A nanobody against an actinomycete copper(I)-binding protein

The starting design is a nanobody, numbered sequentially along its chain: QVQLVESGGGLVQAGGSLRLSCAASGRISSSYDIGWFRQAPGKEREIVGAILELFMSTYYADSVRGRVTISRDYAQNTVYLQMNSLKPEDTAVYYCAAGFEFISTGRTRAGGNTYWGQGTQVTVSS

Its target is a copper(I)-binding protein from Actinomycetes: MSSPLTRLRRAAVALAATPLLLVACSSTDDAAPTTAADAVTIREQWIKAAESDMSAAFGELANGADRDLTIVSATSPASATVELHEVVTDDSGAKVMRPKKGGFTIPAHGALALRPGADHIMFMGLNGPLRTGSETPVTLTFDDGSSMTFTAQVRDFPGNQENYVPDEEHGASGSAPAHGG

Predicted complex (target, then binder):
Amino acid sequence: MSSPLTRLRRAAVALAATPLLLVACSSTDDAAPTTAADAVTIREQWIKAAESDMSAAFGELANGADRDLTIVSATSPASATVELHEVVTDDSGAKVMRPKKGGFTIPAHGALALRPGADHIMFMGLNGPLRTGSETPVTLTFDDGSSMTFTAQVRDFPGNQENYVPDEEHGASGSAPAHGG
Amino acid sequence: QVQLVESGGGLVQAGGSLRLSCAASGRISSSYDIGWFRQAPGKEREIVGAILELFMSTYYADSVRGRVTISRDYAQNTVYLQMNSLKPEDTAVYYCAAGFEFISTGRTRAGGNTYWGQGTQVTVSS
């Protein structure tokens, strides 16, 4: 009794288990981000209130991916032009803002803070005033071609008043100027 | 009420330097952009340079870029314009201003909240 068909029948039984493996494989990938836009979130986002022409958006961008992600452009219905800007010291020693070549890179599992005096999303040619308390959408495009949209609340910029000391603050004795800072 | 008083103007030879000062007599919010403008005879007033407070950065007109430096002393409530390598075309009345609206094309819009100094004459002889 020499039947090669007996081995083929055993092989057919082994192939019947293959569908279970396919189901198990598909369930392991459901949580992973597939695009840069899926991996990036923003918090504490705001836009400076302005009457015309220029403003900026700020916030903290977080990257949940295992690789660096780069924002290459931005748009908003609020502005004719939106640019990704940095603040640098030029050859004369002046601090100036300019478009950041290459865009904004958010480190793998890291964050990028957009702040006054640092990297920011620049609105140039506002289509109308940005009123305190309104909300404005901003769309970011990443180096993989994906995009995300967030909304930011328009608020007043209080200026560089962080050295203001409220009259009624009792618990700030350890931060008194006599300690150098 | 805020008053801005310029000083440091005068007559200087081409290639020389001057430092203009703008003292404020009241509190100017650190959120206000502040800067220097000039008006030559027969010309419209134009921006020279500004401190852009939101961006903690400066802007300079192309005609002066690399030759001037603007700075602000918040404790003394004073703004300075250091001008070097002066040219006869820099001859103008120089004004300090605060609270103007800076426009991205290098022009400015003075609103009802703009404070202006009286001006100081700078004359550059050839």
């Amino acid at each position: 009794m020499s039947s090669p068909l007996t081995r083929l029948r055993r092989a057919a039984v082994a192939l019947a288990a293959t569908p279970l493996l396919l189901v198990a494989c598909s369930s392991t990938d459901d949580a992973a981000p597939t695009t840069a836009a899926d991996a990036v979130t923003i918090r504490e986002q705001w836009i400076k209130a302005a009457e015309s022409d220029m403003s900026a958006a700020f916030g903290e961008l977080a990257n949940g991916a295992d690789r660096d992600l780069t924002i290459v452009s931005a748009t908003s219905p609020a502005s004719a032009t939106v640019e990704l800007h940095e603040v640098v010291t030029d050859d004369s020693g002046a601090k100036v803002m300019r478009p950041k070549k290459g865009g904004f890179t958010i480190p793998a599992h890291g964050a990028l803070a957009l702040r006054p005096g640092a990297d920011h999303i620049m609105f140039m040619g506002l289509n109308g005033p940005l009123r305190t308390g309104s909300e404005t959408p901003v769309t970011l495009t990443f180096d993989d071609g994906s995009s995300m949209t967030f909304t930011a609340q328009v608020r007043d910029f209080p200026g560089n008043q962080e050295n203001y000391v409220p009259d009624e603050e009792h618990g700030a004795s350890g931060s008194a100027p006599a300690h150098g800072g | 009420q805020v008053q801005l008083v310029e000083s440091g103007g005068g007559l200087v030879q081409a290639g020389g330097s001057l430092r203009l000062s703008c003292a404020a007599s009241g509190r100017i919010s650190s959120s206000y952009d502040i800067g220097w403008f000039r008006q030559a005879p027969g010309k419209e007033r134009e921006i020279v340079g500004a401190i852009l407070e939101l961006f903690m950065s400066t802007y300079y007109a192309d005609s002066v870029r690399g030759r001037v430096t603007i700075s602000r002393d918040y404790a003394q409530n004073t703004v300075y314009l250091q001008m070097n390598s002066l040219k006869p075309e820099d001859t103008a009345v120089y004004y300090c201003a605060a609270g103007f609206e800076f426009i991205s094309t290098g022009r400015t819009r003075a609103g009802g909240n703009t404070y202006w100094g009286q001006g100081t004459q700078v004359t550059v002889s050839s």

Nothing here is measured; every structure and every effect on binding is a prediction.

The binder sits mainly on its CDR2 loop. Leu54 lies against target Lys48, Phe58, Pro116 and Phe157, and Phe55 against target Met54, Ala56, Met97, His120 and Met122. CDR1 reaches target Phe157 and Asn160, while CDR3 meets the target from Ser52 to Met54. Each trial swaps binder residues in the baseline, the best design so far.

Trial 1. Binder Leu52 grazes target Met97, and Glu53 hydrogen-bonds to target Asn160. Are glutamate in place of Leu52 and tyrosine in place of Glu53 tolerated without loss of predicted affinity?

Result: No, predicted affinity is lost, and the model cannot place the variant reliably. Charge beside a greasy methionine may be costly, as may disturbing the hydrogen bond.

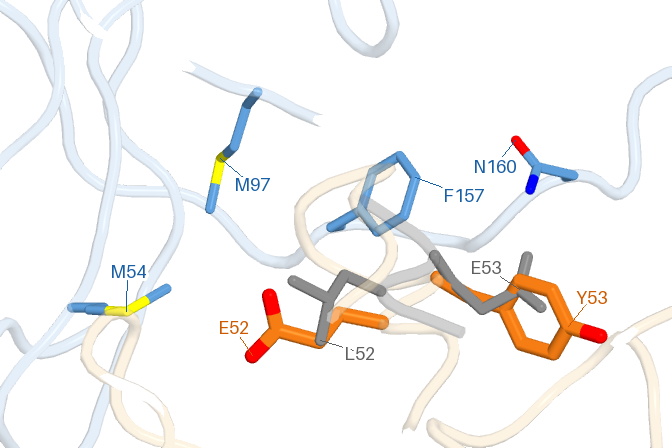
Glu52 and Tyr53 overlaid near target Met97 and Asn160, with old side chains gray, new ones orange and target residues blue. In every panel, a dashed line is a polar contact in that particular model; the discussion ignores those that don't recur across predictions.

Trial 2. Phe55 occupies its methionine-rich patch, and Ser57 touches target Val96. Do methionine in place of Phe55 and tyrosine in place of Ser57 count as affinity-enhancing, affinity-reducing or affinity-neutral?

Result: Strongly affinity-reducing in the prediction, with no dependable pose. Flexible methionine may fill the patch less well than a flat ring, or tyrosine may crowd position 57.

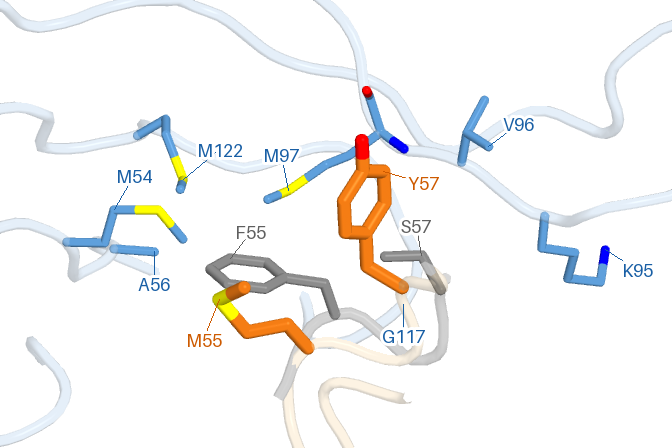
Met55 and Tyr57 overlaid near target Met97, Met122 and Val96.

Trial 3. Leu54 contacts target Phe58 and Phe157, while Phe55 contacts target His120 and Met122. Would phenylalanine in place of Leu54 and tyrosine in place of Phe55 improve our hit?

Result: No, a large predicted setback. The binding mode becomes uncertain. Both swaps add bulk at the heart of the interface, and one possibility is that the leucine site cannot accommodate a ring.

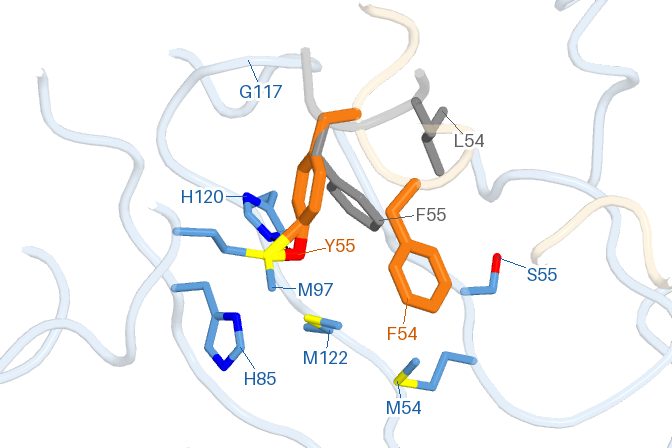
Phe54 and Tyr55 with target Met97, His120 and Met122.

Trial 4. Glu53 bonds to target Asn160, and Ser57 rests on target Val96. Will tyrosine in place of Glu53 and aspartate in place of Ser57 let the binder engage more strongly?

Result: No, much less strongly, by prediction. No trustworthy pose emerges. Aspartate brings charge to a largely nonpolar spot, and tyrosine may not reproduce glutamate's bond; either could be responsible.

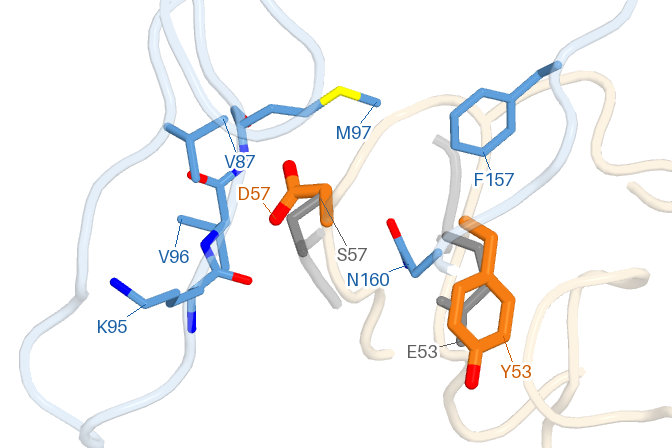
Tyr53 and Asp57 overlaid near target Asn160 and Val96.

Trial 5. Ser31 lies against target Phe157, and Leu52 brushes target Met97. Are tryptophan in place of Ser31 and isoleucine in place of Leu52 tolerated?

Result: No, modelled affinity falls, and the placement is doubtful. Tryptophan may be too large here, or isoleucine's branching near the backbone may disturb CDR2.

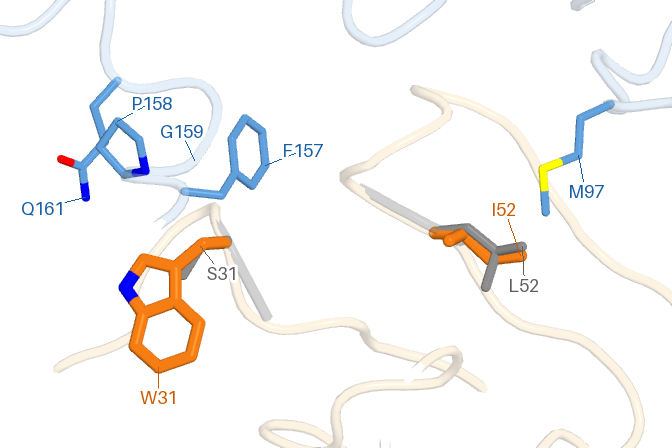
Trp31 and Ile52 overlaid near target Phe157 and Met97.

Trial 6. Thr58 hydrogen-bonds to the backbone of target Lys95, and Ser104 to target Asp53, each through both backbone and side chain. Ser104 also touches target Met54. How should leucine in place of Thr58 and proline in place of Ser104 be categorised?

Result: Sharply affinity-reducing, as computed, with no settled pose. Both hydroxyls disappear, and proline lacks a backbone NH, so lost hydrogen bonds are a plausible cause.

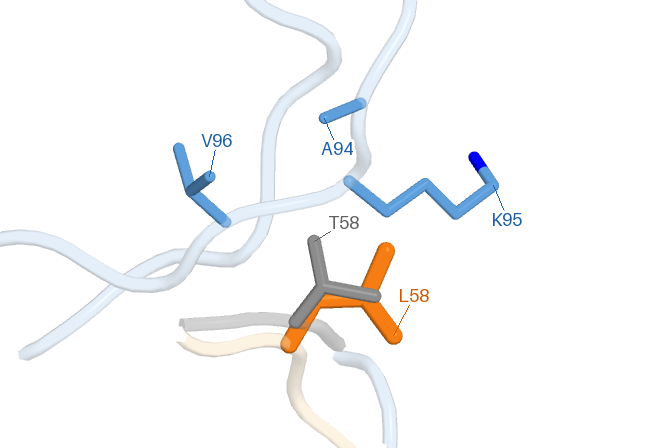
Leu58 overlaid near target Ala94, Lys95 and Val96.

Trial 7. Glu53 hydrogen-bonds to target Asn160, and Glu101 to target Ser52. Would methionine in place of both glutamates make a better hit?

Result: No, a major predicted setback, leaving the pose unresolved. Methionine has similar reach but accepts hydrogen bonds poorly, which probably matters at one or both sites.

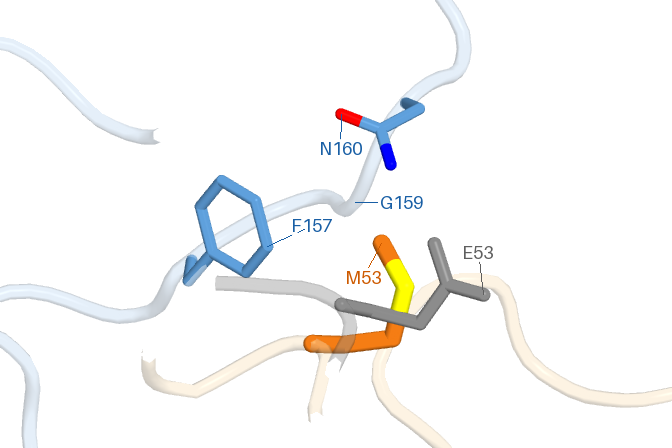
Met53 overlaid near target Phe157, Gly159 and Asn160.

Trial 8. Ser31 contacts target Phe157, and Thr105 only skims target Asp53. Will histidine in place of Ser31 and tyrosine in place of Thr105 strengthen engagement?

Result: No, engagement is predicted to weaken, and no convincing pose is found. Rings replace small polar side chains, perhaps where there is too little room.

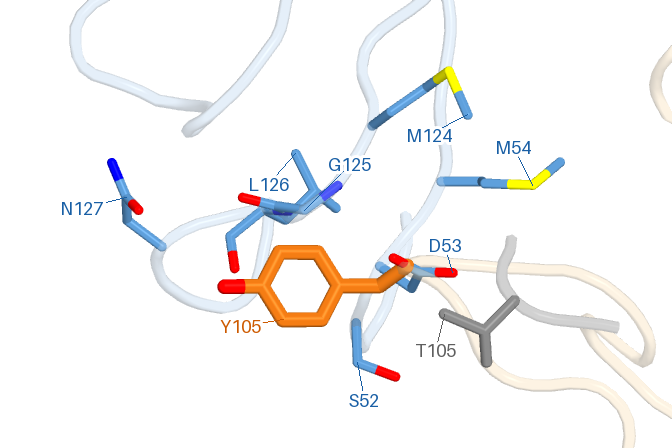
Tyr105 overlaid near target Ser52, Asp53 and Met54.

Trial 9. Phe55 sits among the target's methionines, and Ser57 touches only target Val96. Are tyrosine in place of Phe55 and valine in place of Ser57 tolerated?

Result: Yes, and predicted affinity even improves, making this the baseline. Tyr55 keeps the same partners, while Val57 nestles against target Val87, Lys95, Val96 and Met97. Binder Met56 also reaches target Asn160. A compact hydrophobic side chain seems to suit position 57, though neither swap is tested alone. Since Tyr55 is acceptable here, Phe54 becomes the likelier problem in trial 3.

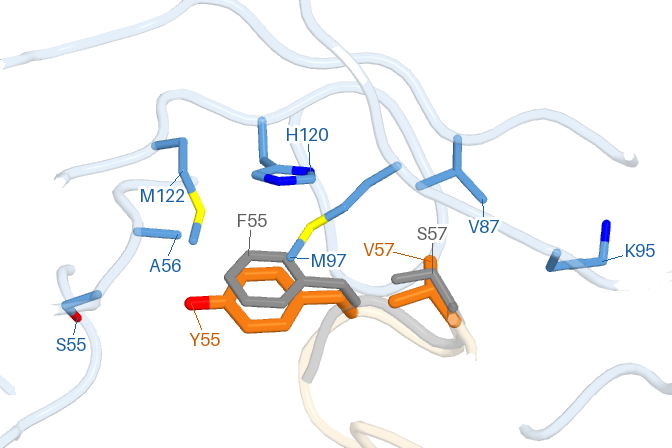
Tyr55 and Val57 with target Val87, Met97, His120 and Met122.

Trial 10. Met56 lies against target Gly117 and Asn160. Is arginine in place of Met56 affinity-enhancing, affinity-reducing or affinity-neutral?

Result: Affinity-enhancing in the model, and carried forward. Arg56 retains those contacts and hydrogen-bonds to the backbone of target Glu162 and Asn163. The pose shifts, and framework Tyr74 meets target Glu162. Arginine probably succeeds because its long stem preserves packing while its tip donates hydrogen bonds to exposed carbonyls.

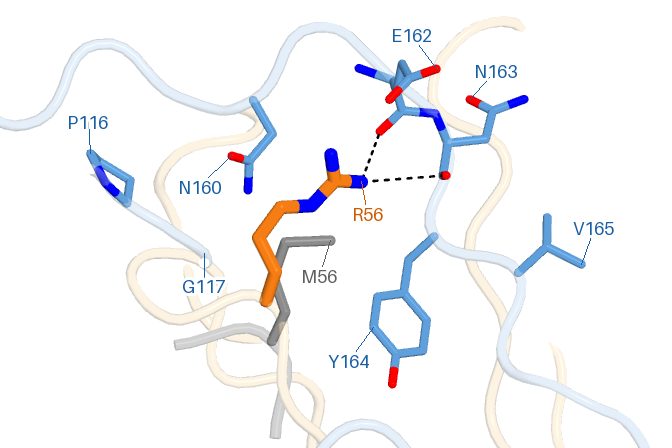
Arg56 with target Gly117, Asn160, Glu162 and Asn163.

Trial 11. Binder Tyr59 makes no consistent contact with the target. Would asparagine in place of Tyr59 improve on the baseline?

Result: No, a severe predicted setback, with no reliable placement. Target contacts do not explain it; the ring may support the binder's own structure.

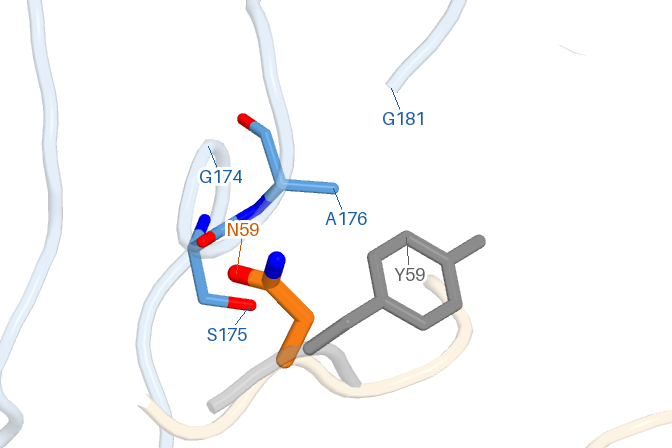
Asn59 overlaid near target Gly174, Ser175 and Ala176.

Trial 12. Ile103 rests on target Asp53, to which the backbone of Ser104 hydrogen-bonds. Will glycine in place of Ile103 and tyrosine in place of Ser104 give a stronger grip?

Result: No, a weaker one is expected. The binder adopts another pose, where Gly103 grazes target Arg115, Pro116 and Glu169. Tyr104 hydrogen-bonds to target Arg43 and Trp46 and lies against Glu44, Gly59, Glu60 and Ala113. These new contacts apparently fail to compensate for leaving the original arrangement.

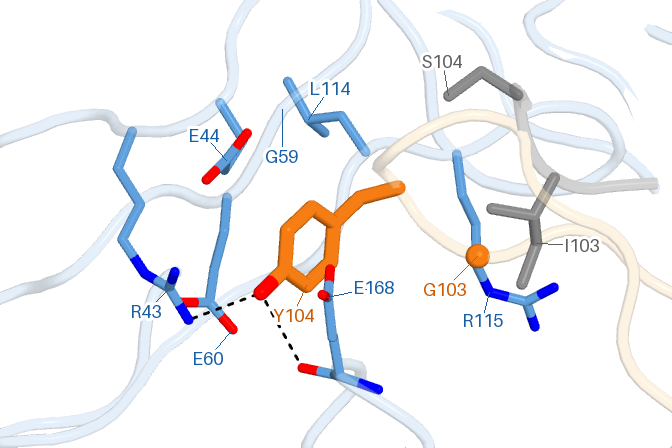
Gly103 and Tyr104 with target Arg43, Glu44 and Arg115, the baseline binder laid onto the variant's pose.

Trial 13. Leu52 now has no regular target partner, and Tyr55 contacts target Ala56, Met97, His120 and Met122. Are methionine in place of Leu52 and phenylalanine in place of Tyr55 tolerated?

Result: Yes, and computed affinity rises, so both enter the baseline. Met52 reaches target Met97, plausibly helped by its flexible, unbranched chain. The pose shifts, and Phe55 keeps its packing while taking over Leu54's backbone hydrogen bond with target Gly117. Glu101 loses its bonds to target Ser52 and sits near the like-charged target Asp53, with which binder Arg109 forms a salt bridge. The gain cannot be assigned to either swap alone.

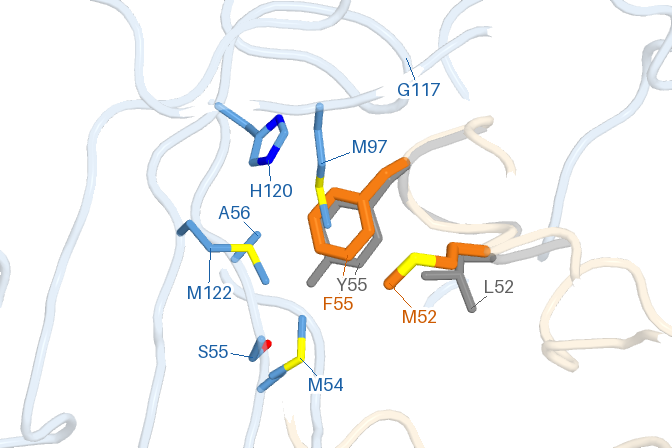
Met52 and Phe55 with target Met97, Gly117, His120 and Met122.

Trial 14. Ser31 lies on target Phe157, and Ser104 now just brushes target Met54. Which category fits alanine in place of Ser31 and tyrosine in place of Ser104?

Result: Affinity-reducing, by prediction. Ala31 keeps its contact and Tyr104 finds target Met124, but the pose shifts and binder Ser30 stops packing against target Gly159 and Asn160. Loosening CDR1 may cost more than the ring gains.

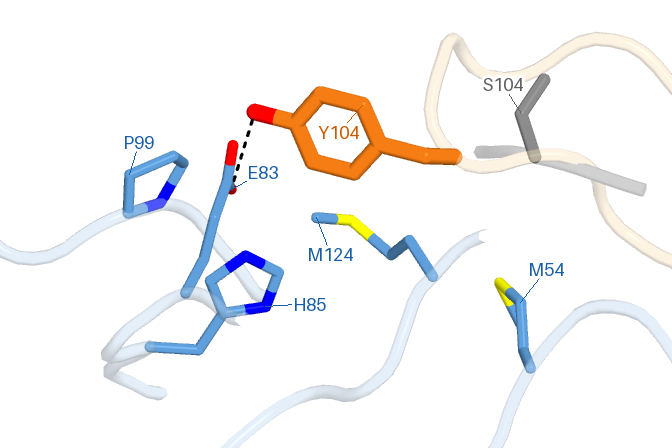
Tyr104 with target Met54, His85 and Met124.

Trial 15. Thr105 makes glancing contact with target Met97. Would arginine in place of Thr105 give a better hit?

Result: No, a large setback in the model, and the pose becomes uncertain. As with tyrosine here, size may be the difficulty, and charge beside methionine could add to it.

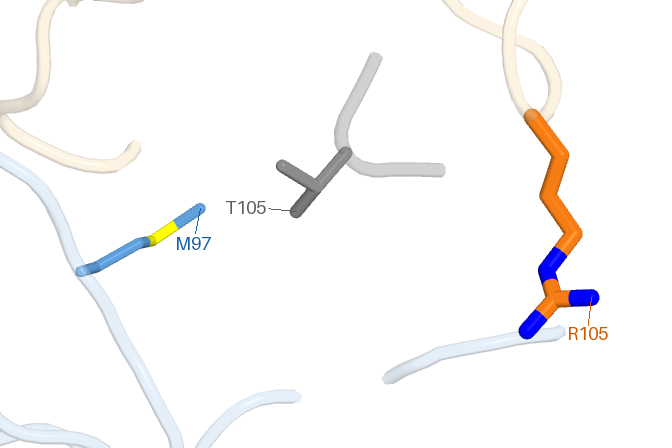
Arg105 overlaid near target Met97.

Trial 16. Ile103 lightly touches target Asp53 and Met54, while Ala110 has no lasting target contact. Will glycine in place of Ile103 and isoleucine in place of Ala110 let the binder engage more strongly?

Result: No, far less strongly, as predicted. The binder sits differently, with neither new residue in sustained contact with the target. Both Gly103 variants change pose, suggesting that isoleucine there helps shape CDR3, although each includes a second swap.

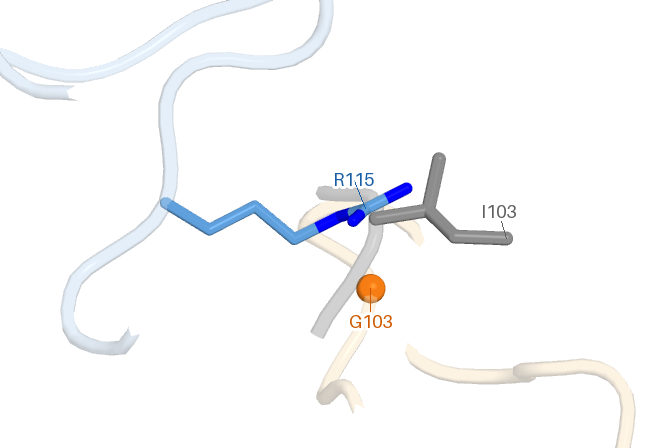
Gly103 with target Arg115, the baseline binder laid onto the variant's pose.

The best design comes from trial 13 and carries Met52, Arg56 and Val57, with Phe55 restored: QVQLVESGGGLVQAGGSLRLSCAASGRISSSYDIGWFRQAPGKEREIVGAIMELFRVTYYADSVRGRVTISRDYAQNTVYLQMNSLKPEDTAVYYCAAGFEFISTGRTRAGGNTYWGQGTQVTVSS

Its predicted binding is far better than the starting design's, although confidence in the modelled interface is only moderate.

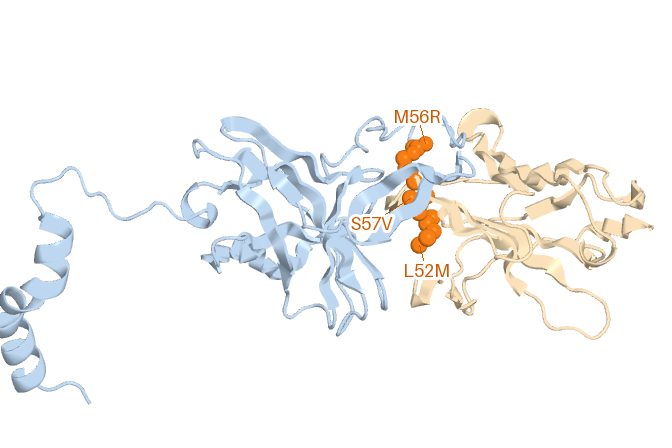
The final complex, with the target pale blue, the binder pale orange and side chains that differ from the start as orange spheres.

For this target, the predictions favor a hydrophobic CDR2 core: leucine at binder position 54 against target Phe58 and Phe157, an aromatic ring at 55 against target Met97, His120 and Met122, methionine at 52, and compact valine at 57. Around it they favor polar anchors. Arg56, the only gain traced to a single swap, bonds to the target loop from Asn160 to Asn163. Binder Ser30 and Glu53 hold target Asn160, Thr58 pairs with target Lys95, and Arg109 meets target Asp53. Framework Arg72 and Tyr74 extend the interface toward target Asn163 and Tyr164.

The predictions disfavor asparagine at binder position 59 and arginine at 105. More tentatively, because the swaps came in pairs, they argue against acids at 52 or 57, rings at 31, 54, 57, 104 or 105, glycine at 103, and replacing Glu53 or Thr58. Even residues that scarcely touch the target can be costly to change.